Reading a miniprotein interface with a GNAT acetyltransferase

The surface this binder covers consists of an exposed strand edge, the loops at either end of it, and a neighboring helical face rich in nonpolar side chains. It belongs to a GNAT family acetyltransferase from Bacillaceae, and the binder is an 84-residue miniprotein with a helix and four strands. Every structure and binding outcome here is computed, and none is measured.

Target sequence: MKGILYPDPVLKAFFNDDLTEISLADIDIEEYLSNYGVGSILLSTLIDIAKNRKINSISGWISNVDIDHIERLVHFYKKHNFEVILDDNNKDSLKIGNLIWQRK

Starting binder: LRLRIEKEEGNEEEVEKIFEIVREARKKGIKKLKNVKRVKIGTGIVELDDDDDDYEKYIKYETYLTSDGNIQIIARFKKEKKKQ

Backbone model:
């Protein structure tokens, strides 16, 4: 029974204090669902919210826990018009990169 | 895989009222509320076309705004038997 063992995929984000920016906190998708485009649906929906609410940007950071699939993660965000900036000179840092989407 | 998107968004006036509540709480310096409420502000369906003659397959997603300014977008995979 597919809903019982695992929670539904979710994207979590937060507005800044003056409601002009969104911080992308988490996209939690079970691995077996990642190939069905659920991540793209979640992220594109957040981007639509940002456009409709005239939010200037969506930002986030990439944890070093994602290093073993970083190339796939970068491709995913760039497909959705995020700029991804990796910090390649700090291998012991918990944070290994930044991502930003800007409303045009 | 072909995607077919249908959206149902909340009433614009109601959505704006929800953002006003968050905005007013932020002006008062309230960052955490005792009774945080989650209000649905939109839904959508993405239909998946995978050549299955017996089942319609889709992803239903729901967008929530909490009274403390959190955004949650939750997706569920669904399938329903096609009408004969």

Each trial changes binder residues and is compared with the baseline, the best design up to that point.

What happens when F19E/I73E puts acids into the binder's helix and fourth strand? Predicted binding is far weaker, and no reliable pose emerges. In the baseline, F19 rests against target F15 and R53. I73 makes a backbone hydrogen bond with target L11 and nestles among L11, L42, T45 and L46. Burying charge there is probably costly, though either change could be responsible.

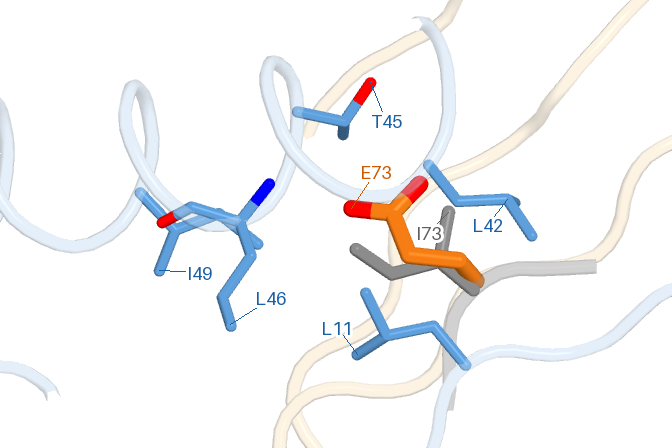
I73E, overlaid on the earlier pose near target L11, L42, T45 and L46, with the old side chain gray, the new one orange and target residues blue. The close-ups each come from a single predicted structure, whose polar contacts are dashed; the text counts only contacts that most of the models share.

How does a positive charge at 73 fare, in R26D/I73K? This is a much poorer predicted binder, again without a dependable pose. Lysine's charge seems no better suited to that nonpolar pocket. Meanwhile, aspartate replaces a helix arginine that hydrogen-bonds to the target's N16 backbone and touches D17, which could repel an acid.

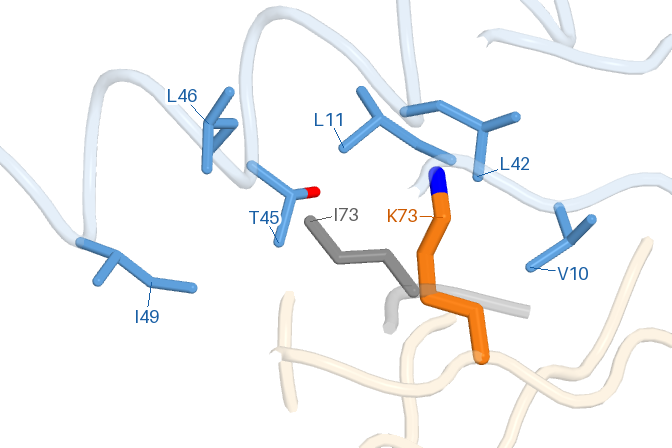
I73K, overlaid on the earlier pose near target L11, L42, T45 and L46.

What about E9N/F19D/R26M/I71W? It ranks far worse and cannot be placed with confidence. E9 has no steady target contact, but F19 and R26 do. I71, on the fourth strand, pairs its backbone with target A13 and fits among A13, F15, I22, L46 and I49. Tryptophan may be too bulky there, although the helix changes cloud that reading.

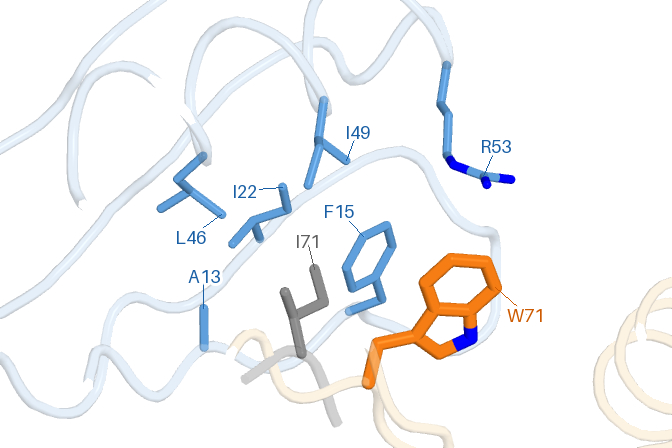
I71W with target A13, F15, I22, L46 and I49.

Where does E16D/R23S/I73R/A75P lead? It is predicted to impair binding severely, leaving the pose uncertain. In the baseline helix, E16 forms a salt bridge with target R53, and R23 touches target L19. On the fourth strand, A75 hydrogen-bonds to the target's P9 backbone. Proline has no amide hydrogen to donate, and arginine again brings charge to 73.

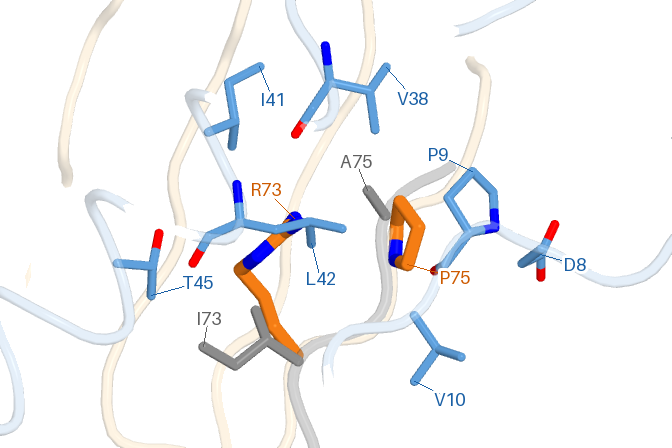
I73R and A75P, overlaid on the earlier pose near target P9, V10, L42 and T45.

What comes of L3R/Q72M, in the opening loop and fourth strand? This is a better predicted binder and becomes the baseline. R3 grazes target Y36, G37, S40 and I41, where leucine had no steady contact. M72 lies against target V10 and K12, which glutamine only brushed, while binder I74 loosens from V10. Either new contact could contribute.

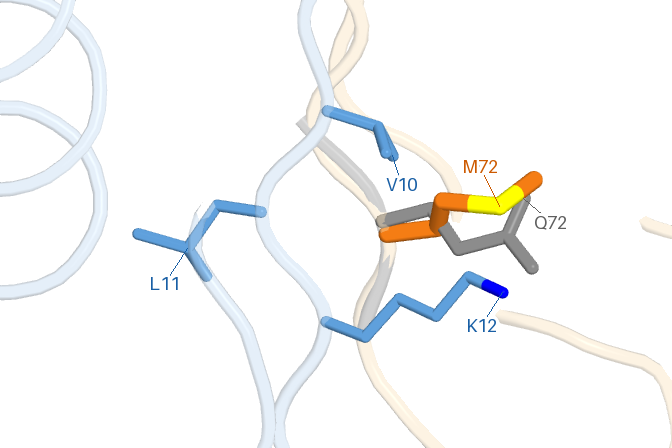
Q72M beside target V10, L11 and K12.

How does this baseline respond to I59S/I73R? Predicted binding is much weaker, with no trustworthy pose. I59, on the third strand, covers target V38 and I41, a job for which serine is small and polar. Arginine at 73 again replaces a buried hydrocarbon with a charge.

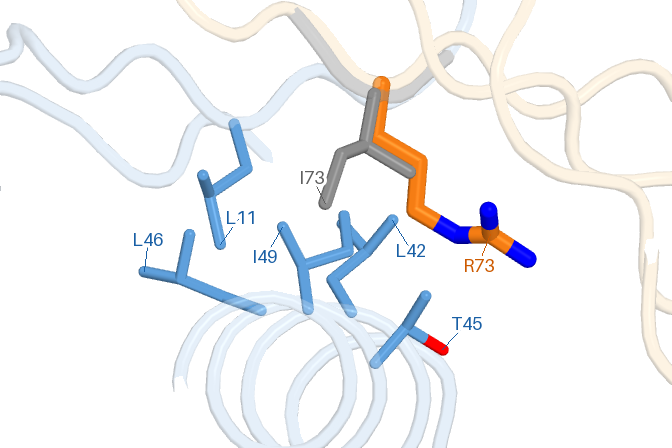
I73R among target L11, L42, T45 and L46.

What do the conservative changes V46I/L48I/I59V/N70D do? They rank far worse. Binder positions 46 and 48 still touch target I41 and Y36, respectively, but the shorter V59 loses I41 and scarcely reaches V38. D70 stays against target F14 yet loses asparagine's hydrogen bond to the F15 backbone, plausibly because it lacks a side-chain donor. A new salt bridge from binder K31 to target D17 does not compensate.

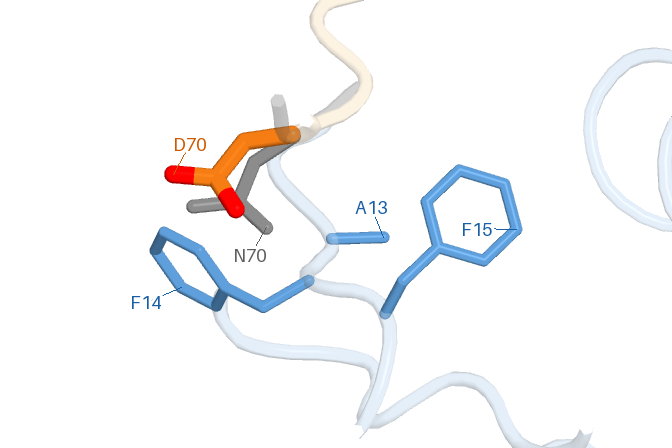
N70D beside target A13, F14 and F15.

What is the effect of R2D/I18M, in the opening loop and helix? The pair is predicted to improve binding and is carried forward. Neither position touches the target steadily, before or after, and binder R23 now sits near the like-charged target R53. The contacts do not explain the gain.

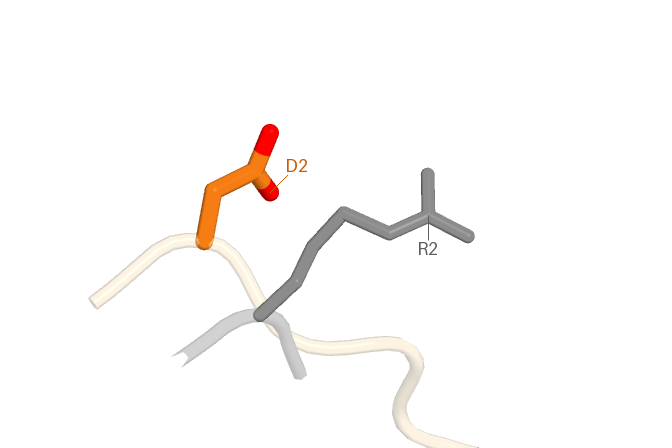
R2D, with the old binder overlaid on the new pose and no target residue close enough to draw.

How does R3F/F19W/K57E/I74V compare? It is a poorer predicted binder. In the baseline, R3 hydrogen-bonds to the target's Y36 backbone, while third-strand K57 both touches and hydrogen-bonds to Y36. These contacts disappear, as does that between binder T63 and target I49. W19 keeps phenylalanine's partners and V74 remains peripheral, so the losses around Y36 are a plausible cause.

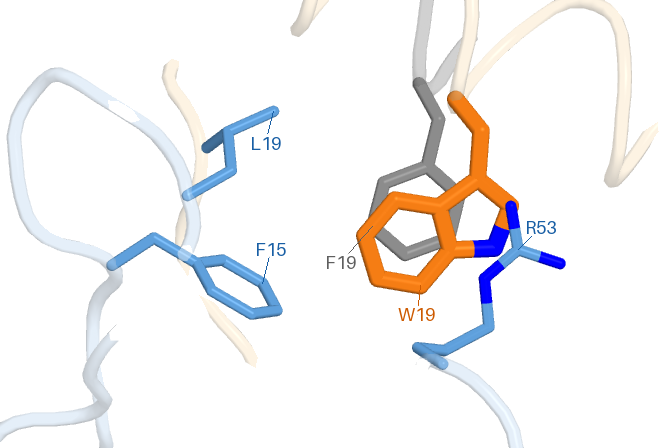
F19W with target F15, L19 and R53.

What follows from E6R/I41L/D53E/M72E? Predicted binding is stronger, making this the baseline. Binder positions 6 and 53 have no steady target contact, and second-strand L41 just reaches target I49. E72 keeps target V10 but gives up K12, so methionine is evidently dispensable. Binder R26 gains contact with target L19, and I71 settles against target A13. No single change can be credited.

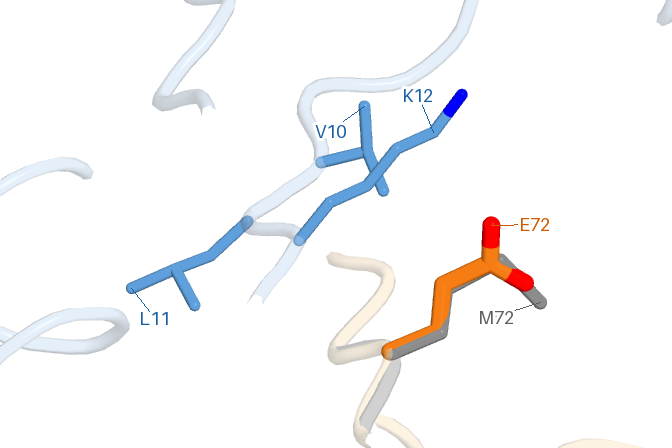
M72E beside target V10, L11 and K12.

What does R3Y/N70D/I74P/R76K do to the complex? It ranks far worse, and the pose becomes unreliable. The arginine and asparagine that hydrogen-bond to the target backbone at Y36 and F15 are both replaced, as is R76, which forms a salt bridge with target D8. I74 hardly touches the target, but proline there may distort the pairing strand.

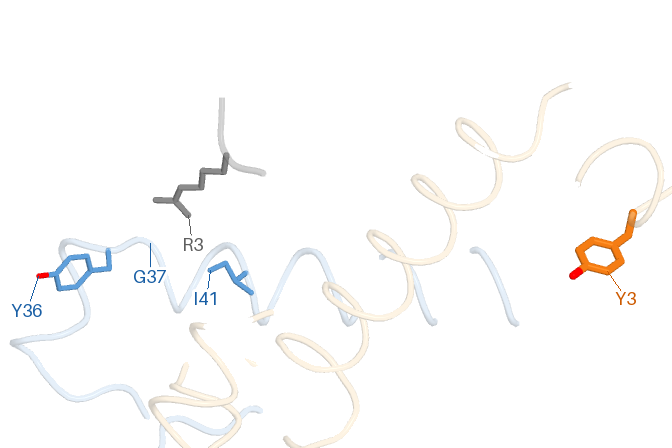
R3Y, overlaid on the earlier pose near target Y36, G37 and I41.

How does F19P/L48Y/I71F/A75L turn out? Predicted binding is far weaker, and the binder adopts a different pose. Its strand pairing slips by two residues: F71 bonds with target F15 instead of A13, and L75 with L11 instead of P9. Y48 trades target Y36 for I41, and P19, a likely helix breaker, trades target F15 and R53 for L19. The larger strand side chains may not fit the original alignment.

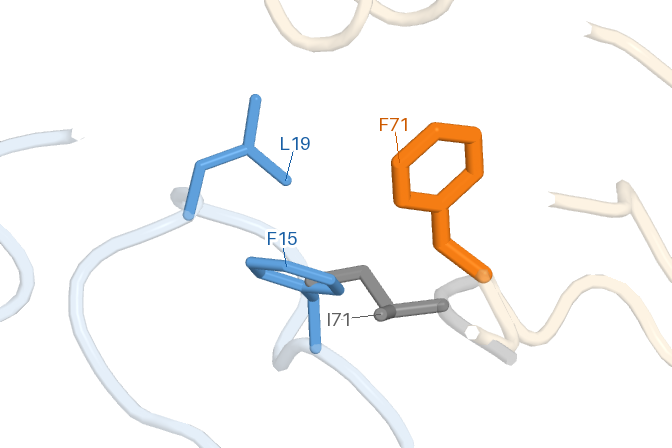
I71F near target F15 and L19, with the old binder overlaid on the new pose.

What about V15T/L41F, in the helix and second strand? The result is a much poorer predicted binder. T15 loses a faint contact with target R53, while F41 presses more fully against target I49. Binder L65 and G69 engage target F15, but N70 loses target F14 and F15, and R26 loses target L19. The added ring may rearrange this end of the interface, though its effect is not isolated.

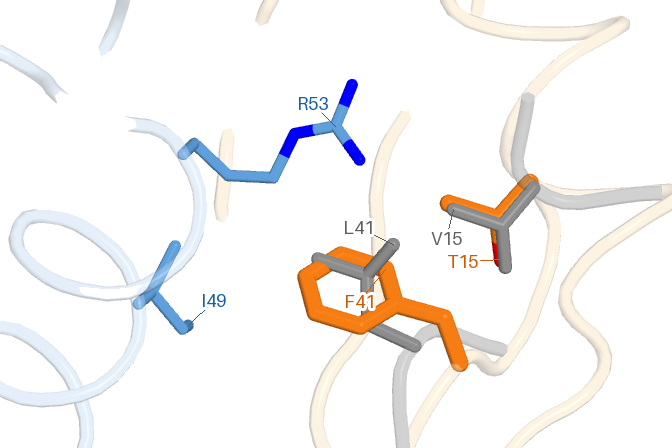
L41F and V15T with target I49 and R53.

What does K7R/F19L/A75L/F77Y bring? It ranks worse. First-strand R7 preserves the salt bridge with target D48, and binder L19 keeps target R53 but exchanges F15 for target L19. L75 touches target V10 and loses its backbone bond to P9, while Y77, on the fourth strand, leaves target L33 and Y36 for Y32. Binder R3, I59 and Y61 also lose contacts, which apparently outweighs gains such as a salt bridge from binder E12 to target R53.

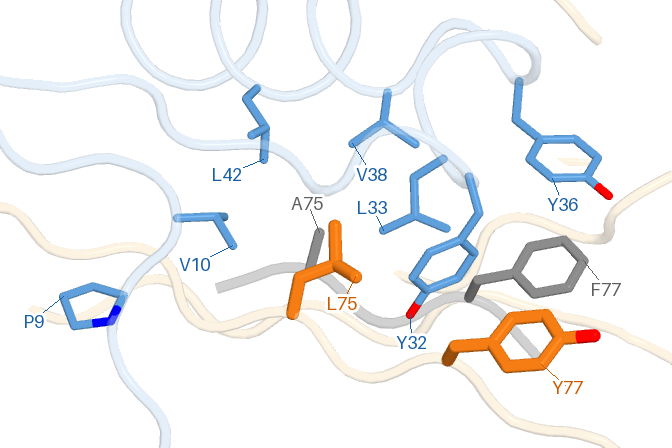
A75L and F77Y near target P9, V10, Y32, L33 and Y36.

How does L48A/I73V/A75P/F77Y fare? It is predicted to impair binding greatly. V73 retains its backbone bond and touches target L11 and L42, but no longer reaches T45 or L46. P75 meets target P9 without a hydrogen bond. A48 and Y77 make no steady contact, withdrawing cover from target Y36 and L33, and binder R76 loses its salt bridge. The interface thins in several places at once.

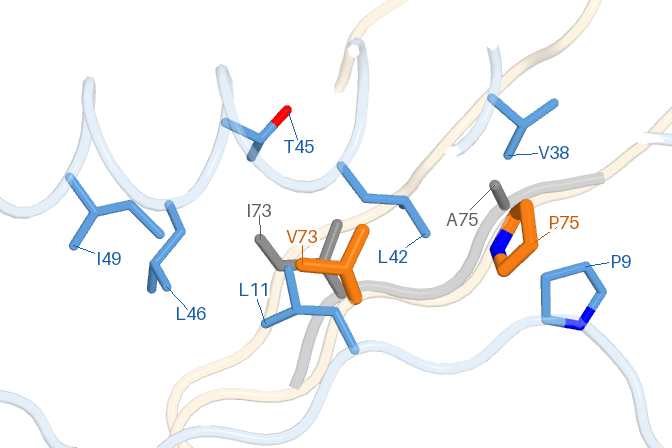
I73V and A75P near target P9, L11, L42, T45 and L46.

What if the helix takes two nonpolar side chains, R23M/R26I? Predicted binding is much weaker. M23 keeps target L19, adds F15 and removes a like charge near R53. I26, however, makes no steady contact, whereas arginine hydrogen-bonds to the target's F15 and N16 backbone and touches D17 and L19. Binder N70 also loses its hydrogen bond. Losing this polar network is the likelier explanation.

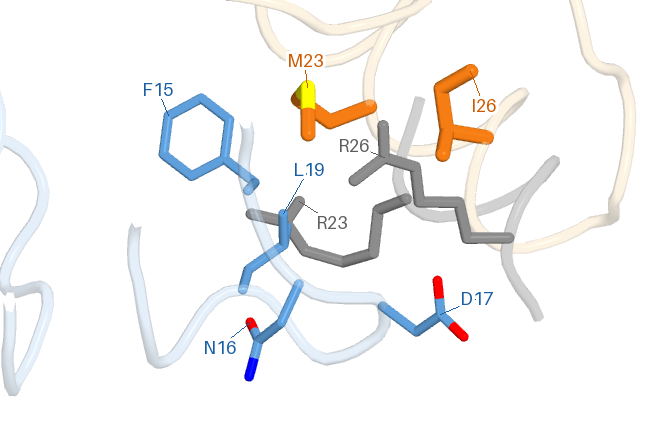
R26I and R23M near target F15, N16, D17 and L19.

What results from R26N/I71L/I73Q/F77L? It ranks far worse, and the pose shifts. L71 and Q73 keep their backbone pairing, but L71 loses target F15, I22 and I49, and Q73 loses target L46 while hydrogen-bonding to the L42 backbone. N26 reaches only target D17, and L77 only Y36. Polar contacts from binder R3, K7 and N70 vanish too. Strand pairing alone appears insufficient.

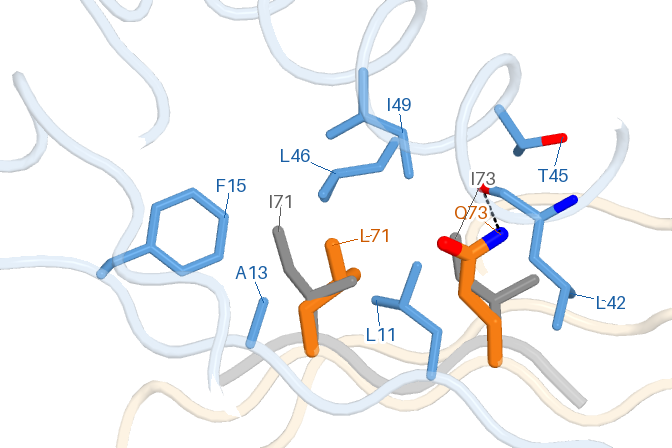
I71L and I73Q among target L11, A13, F15, L42, T45 and L46.

The best design overall comes from the tenth trial and carries R2D/L3R/E6R/I18M/I41L/D53E/Q72E relative to the start. It is a far better predicted binder than the starting design, with a confidently modelled interface.

Final binder: LDRRIRKEEGNEEEVEKMFEIVREARKKGIKKLKNVKRVKLGTGIVELDDDDEDYEKYIKYETYLTSDGNIEIIARFKKEKKKQ

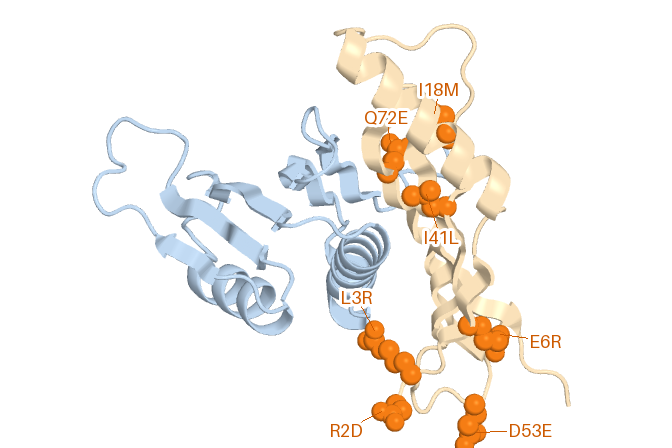
The final complex, with the target pale blue, the binder pale orange and side chains that differ from the start as orange spheres.

The predictions favor a binder strand that pairs with target P9, L11 and A13 through positions 75, 73 and 71, with alanine at 75 and isoleucines filling the nonpolar groove at 71 and 73. Neighboring position 72 accepts methionine or glutamate. Binder V46, I59, Y61 and T63 cover the target's helical face from V38 to I49, L48 and F77 cover target Y36, and F19 rests on target F15 and R53.

Around this core, the favored designs donate hydrogen bonds to the target backbone through R3, R26 and N70, and form salt bridges from K7, E16 and R76 to target D48, R53 and D8, respectively. The predictions argue against charge at 73, aromatic bulk at 71, proline in the pairing strand, smaller side chains at 59 and loss of arginine at 26. Because every trial combines changes, each of these preferences remains an inference.